Design review: a helical minibinder against bacterial heat shock protein 15

Target, heat shock protein 15: MESVRIDKWLWAARFYKTRSIAKESLMSGKVKVSGHNPKPSYQVKVGDQLRIRRGNDLFHVVVKGMSDKRLSAPLAQALYEETEESRLARERQKEERLVAPDTQHRPDKKQRRQLRDFKSL

Starting binder, 64 residues: SELEAVYAILGVMEEAINYYLDEYDRQGGGQNPELGRIIERLQRDYAIVDRIYRRLEREAKAQQ

Predicted structure:
Amino acid sequence: MESVRIDKWLWAARFYKTRSIAKESLMSGKVKVSGHNPKPSYQVKVGDQLRIRRGNDLFHVVVKGMSDKRLSAPLAQALYEETEESRLARERQKEERLVAPDTQHRPDKKQRRQLRDFKSL
Amino acid sequence: SELEAVYAILGVMEEAINYYLDEYDRQGGGQNPELGRIIERLQRDYAIVDRIYRRLEREAKAQQ
């Protein structure tokens, strides 16, 4: 496989849950290829540098592989290499959310109960 | 339109693939061969529908 549309690649690599969401994100400027806004039909190439915004997370990645199929999590991560700076920034943001419980994530009984039930299995 | 309908079908299939892949990952991958077969069939069928979508997309663009 030599190339795949960026909207499909984004779904295959697990950045977005559907190609429709990926397409919407591309059209709203949340995904850049080398600083430019690509069309959803852009054919991804190995070596492309992507900036991908997903909610509060900003990913800077280099494309390492192609897939026209959505892959398991470990295989999907092999399709790209995230820059160390990008990874560290995401981890810092995650830790800030855990230390300062605010309106970003509403705690509720359902989530706490689900976690408890999951652990008891 | 036919193009929009096929794109919607792709979306439904993508959600099903997501669900089964999440379950596959939860079970440690490779631990459930039947789950692997379901995913493989879904991906194969998805590829067929995607080919139909791409053909319809090309036809729509040719008509402008």

The site on the target is rich in basic residues. Its helices supply Lys8, Trp11, Arg19, Ser20, Lys23 and Ala73, and its loops supply Arg5, Arg14, Lys17, Thr18 and the stretch from Lys69 to Ser72. The binder meets this surface with two helices, placing Glu14, Ile17, Asn18 and Tyr46 around the target's Trp11. All structures and outcomes here are computed predictions, and none has been tested experimentally.

Each step applies one or more mutations to the template, the best design up to that point, and is judged against it.

1. Y53F ranks about the same as the starting design and is not kept. The binder's Tyr53, on helix 2, only grazes the target's Arg5, and phenylalanine grazes Arg5 and Arg19. The hydroxyl appears to contribute little at this edge of the interface.

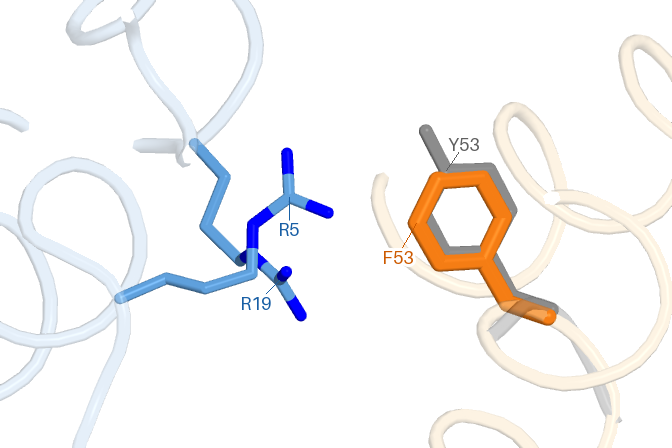
Y53F beside the target's Arg5 and Arg19, with the old side chain in gray, the new one in orange and target residues in blue. Only one of the repeated predictions is pictured each time, with dashes for its possible hydrogen bonds; the discussion ignores those that don't recur across predictions.

2. E14Q/D50S is a far poorer predicted binder, with no reliable placement on the target. In the template, Glu14 on helix 1 lies against the target's Trp11, Thr18 and Arg19 and hydrogen-bonds to the Arg19 backbone. Asp50 on helix 2 forms salt bridges with the target's Lys8 and Arg19. Removing negative charge from this basic patch is a plausible cause, but the step cannot divide the blame between the mutations.

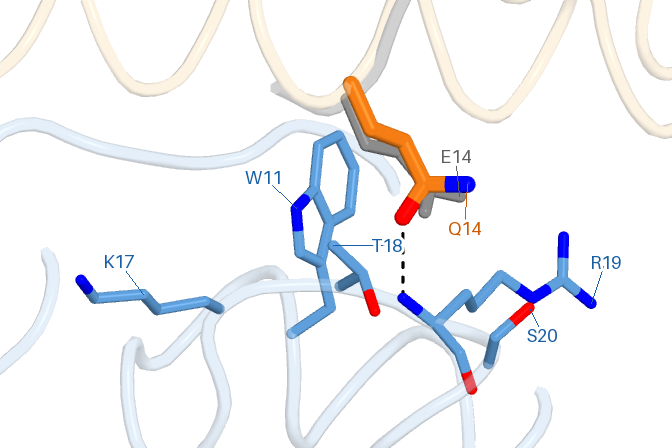
E14Q shown with the target's Trp11, Lys17, Thr18, Arg19 and Ser20.

3. E14M alone also ranks far worse and leaves the binding mode uncertain. Methionine has a similar reach to glutamate, but it is uncharged and a poor hydrogen-bond acceptor. The binder's position 14 probably needs the carboxylate that engages the target's Arg19 backbone, beyond simply filling the space by Trp11.

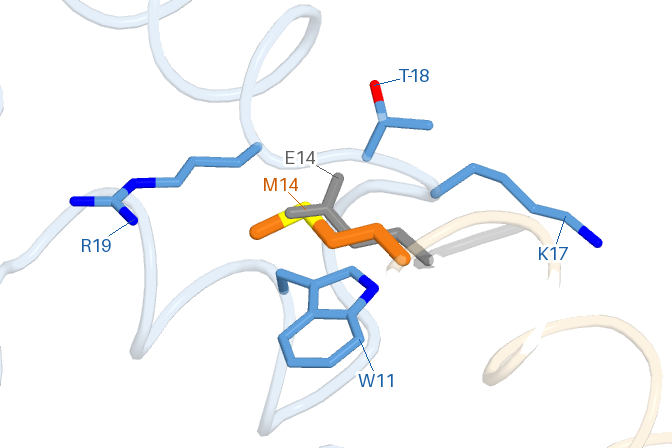
E14M shown with the target's Trp11, Lys17, Thr18 and Arg19.

4. With Q43W, the design ranks worse. The binder's Gln43, on helix 2, rests against the target's Lys69 and hydrogen-bonds to the Arg70 backbone. Tryptophan touches Trp11, Lys69 and Arg70 but gives up that bond. Elsewhere, the binder's Tyr7 reaches Lys23, while its Asp25 loses the salt bridge to Arg14 and the hydrogen bond to the Ala73 backbone. The bulky ring may shift the binder enough to cost more in polar contacts than it returns in packing.

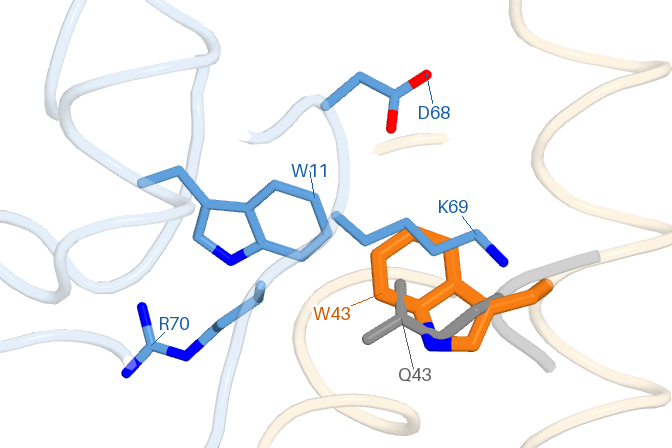
Q43W near the target's Trp11, Asp68, Lys69 and Arg70.

5. Y46T ranks far worse, and no dependable complex emerges. The binder's Tyr46, on helix 2, sets its ring against the target's Trp11 and hydrogen-bonds to Arg19. Threonine also has a hydroxyl, but it is probably too short to make that bond or to cover the tryptophan.

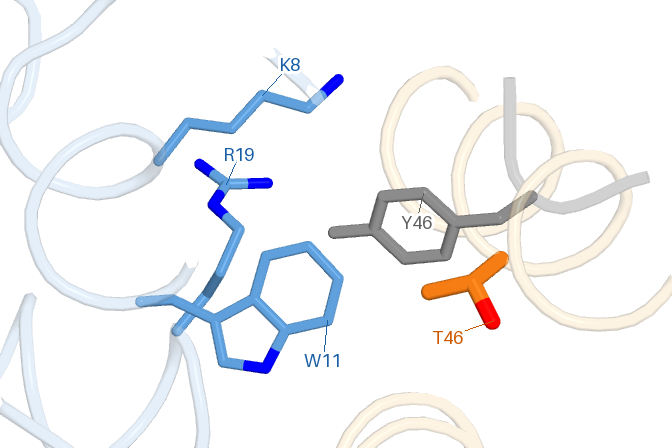
Y46T with the target's Lys8, Trp11 and Arg19.

6. L21W makes a poorer predicted binder. Leu21, on helix 1, fits against the target's Arg70 and Leu71. Tryptophan keeps those contacts, extends to Ser72 and hydrogen-bonds to the Arg70 backbone. However, the binder's Asn18 loses its hydrogen bond to Trp11, and its Asp22 and Asp25 lose their salt bridges to Arg14. A large ring seems to gain locally while disturbing its neighbors along the helix.

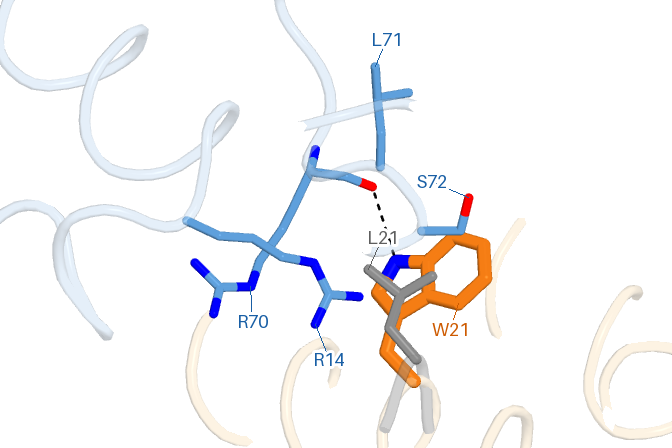
L21W among the target's Arg14, Arg70, Leu71 and Ser72.

7. The double mutation E15A/Y24N ranks worse. On helix 1, Glu15 brushes the target's Thr18 and Tyr24 lies against Ser72, whereas neither smaller replacement stays in touch with the target. The hydrogen bond from the binder's Asn18 to Trp11 also disappears. These peripheral contacts may help seat the helix, though the effect cannot be assigned to either mutation.

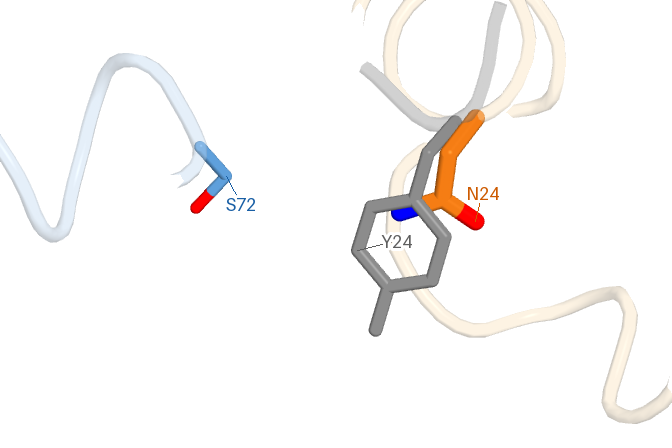
Y24N next to the target's Ser72.

8. I17K is a much poorer predicted binder, and its position on the target becomes unclear. Ile17, on helix 1, makes a hydrophobic contact with the target's Trp11. Lysine brings a positive charge to that spot, on a surface already crowded with arginine and lysine. Lost packing and charge repulsion could both contribute.

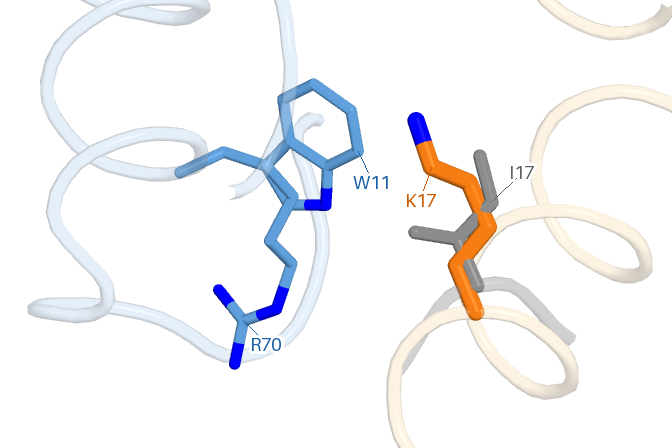
I17K beside the target's Trp11 and Arg70.

9. Y7F ranks better and becomes the template. Tyr7, near the start of helix 1, contacts the target's Ser20, while phenylalanine lies against Arg19, Ser20 and Lys23. Without a hydroxyl to accommodate, the ring can plausibly settle closer to the hydrocarbon portions of these long basic side chains.

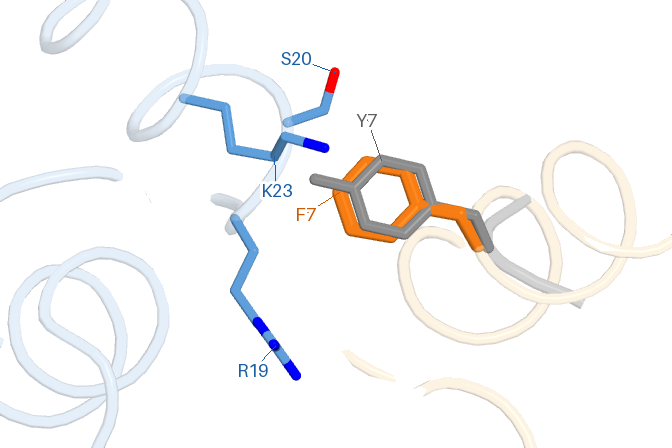
Y7F with the target's Arg19, Ser20 and Lys23.

10. D50M ranks far worse than the new template, with no convincing docked arrangement. Methionine cannot replace the salt bridges from the binder's Asp50 to the target's Lys8 and Arg19. Together with step 2, where serine is also uncharged, this suggests that the position needs an acid.

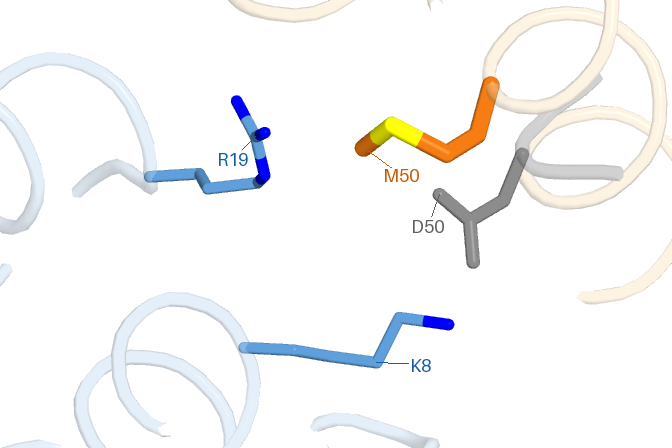
D50M facing the target's Lys8 and Arg19.

11. Q43H gives a better predicted binder and is carried forward alongside Y7F. Histidine preserves glutamine's contact with the target's Lys69 and its hydrogen bond to the Arg70 backbone, and adds packing against Arg70. The contrast with tryptophan in step 4 suggests that a ring helps here if it is compact enough to keep the backbone bond.

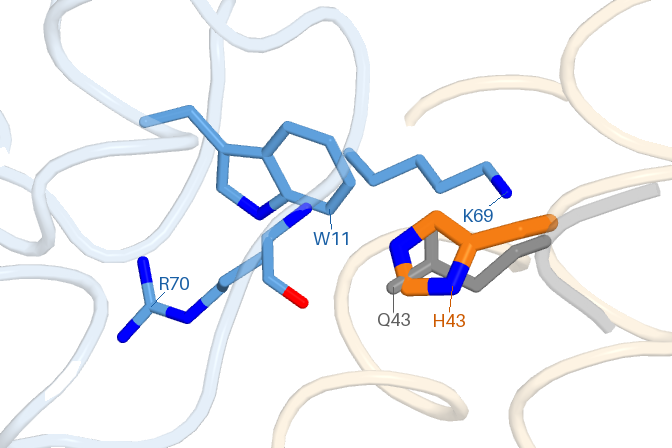
Q43H near the target's Trp11, Lys69 and Arg70.

12. G30D leaves the ranking essentially unchanged, so the template stands. Position 30 lies in the binder's loop, where neither glycine nor aspartate holds a contact with the target. Extra negative charge brings no evident benefit without a partner nearby.

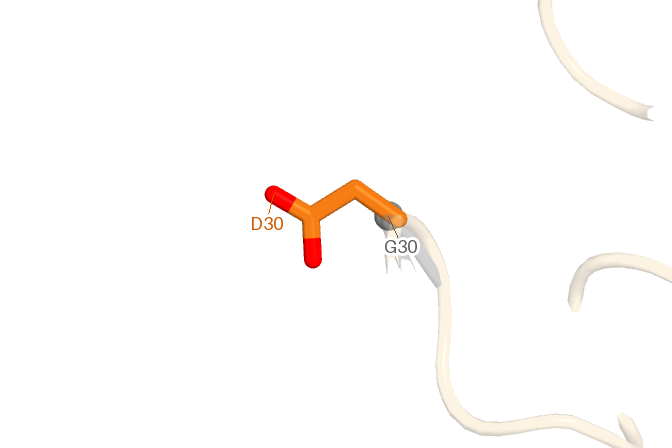
G30D in the binder's loop, with no target residue close enough to draw.

13. Y53F, now on the Y7F/Q43H template, again ranks about level and is not kept. The binder's Tyr53 lightly touches the target's Arg5, Arg19 and Lys23, and phenylalanine does the same with Arg5 and Arg19. Such glancing contacts seem to matter little.

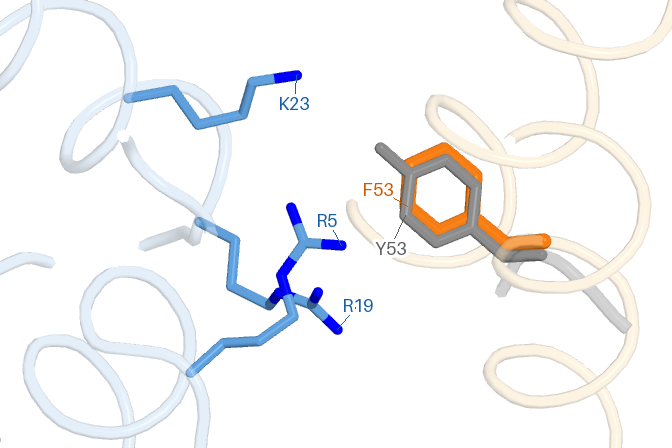
Y53F with the target's Arg5, Arg19 and Lys23.

14. L21F ranks far worse. Phenylalanine retains leucine's contacts with the target's Arg70 and Leu71 and adds Ser72, while the binder's Ile17 gains a contact with Arg70. These changes do not explain the drop. Since tryptophan also ranks below leucine, an aromatic ring may be the wrong shape for this spot.

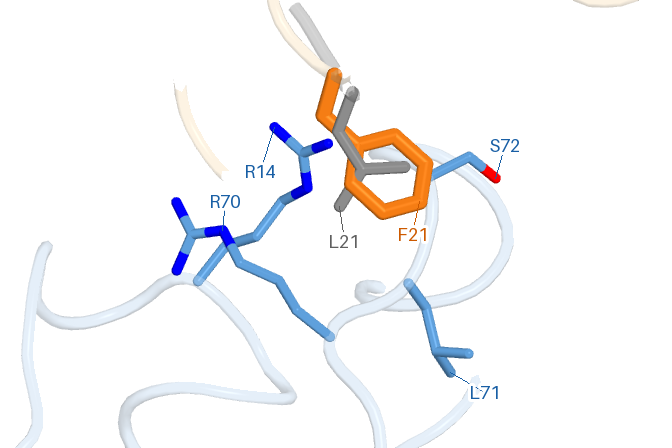
L21F among the target's Arg14, Arg70, Leu71 and Ser72.

15. Q31R makes no appreciable difference to the ranking and is set aside. Neither side chain at this position in the binder's loop has a lasting contact with the target. The added positive charge is probably too far from the basic site to matter.

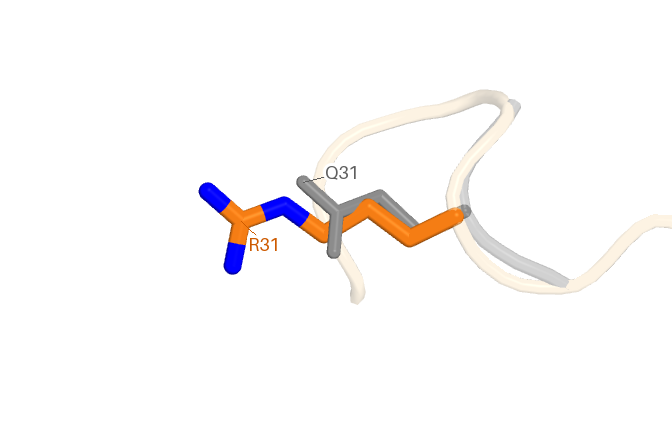
Q31R in the binder's loop, with no target residue close enough to draw.

16. I38L/Y53F is a better predicted binder and replaces the template. Position 38, on helix 2, stays clear of the target as either isoleucine or leucine, and Phe53 only skims Arg5 and Arg19, losing tyrosine's faint contact with Lys23. Elsewhere, the binder's Leu21 gains a contact with Ser72, and its Asp25 loses the hydrogen bond to the Ala73 backbone. Y53F alone is neutral on the same template in step 13, which points to I38L or to the combination. Leucine favors helices more than isoleucine does and may adjust the binder's own packing, but the contacts do not establish a cause.

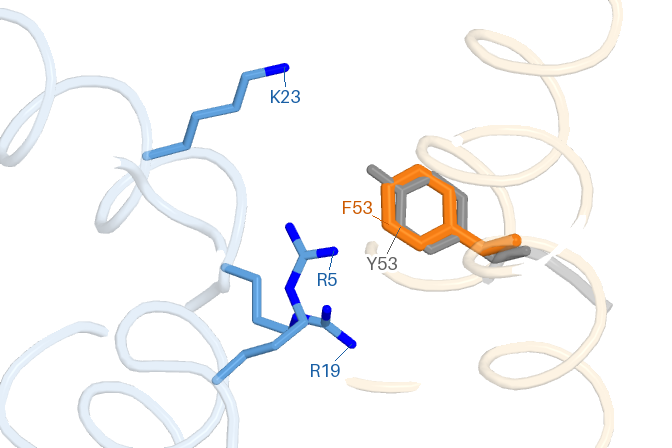
Y53F, made together with I38L, shown with the target's Arg5, Arg19 and Lys23.

The best design overall is Y7F/I38L/Q43H/Y53F, which ranks far better than the start and has a confidently predicted interface.

Final binder: SELEAVFAILGVMEEAINYYLDEYDRQGGGQNPELGRLIERLHRDYAIVDRIFRRLEREAKAQQ

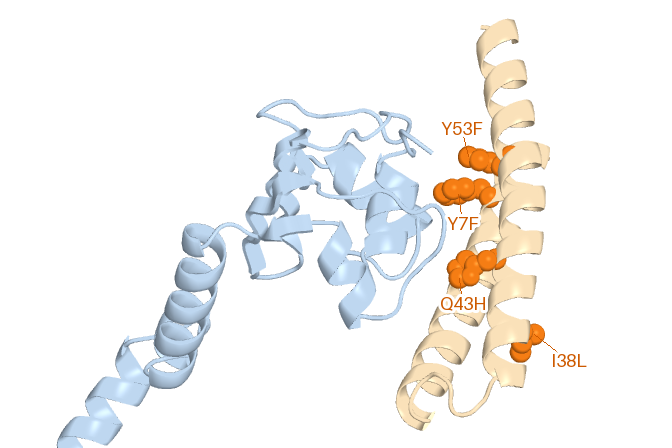
The whole final complex, with the target in pale blue, the binder in pale orange and the side chains that differ from the start as orange spheres.

The predictions favor a binder that covers the target's Trp11 and places acids precisely against the surrounding basic residues. The center rests on the binder's Glu14 at the Arg19 backbone, hydrophobic Ile17 against Trp11, aromatic Tyr46 spanning Trp11 and Arg19, and acidic Asp50 paired with Lys8 and Arg19. Farther out, the predictions favor phenylalanine at position 7, leucine at 21 and a compact hydrogen-bonding histidine at 43. Leu38 with Phe53 is also favored, for less certain reasons.

The final model also has the binder's Asn18 hydrogen-bonded to Trp11, Arg70 and the Lys17 backbone, and its Asp22, Glu40 and Glu57 paired with Arg14, Lys69 and Arg5, respectively, though none of these binder residues is tested by mutation. Loop positions 30 and 31 tolerate the charges tried. The changes to avoid, on these predictions, are removing the acid at 14 or 50, placing a positive charge at 17, shortening 46, trimming 15 and 24 together, and putting an aromatic ring at 21 or tryptophan at 43, even where the larger side chain touches more of the target.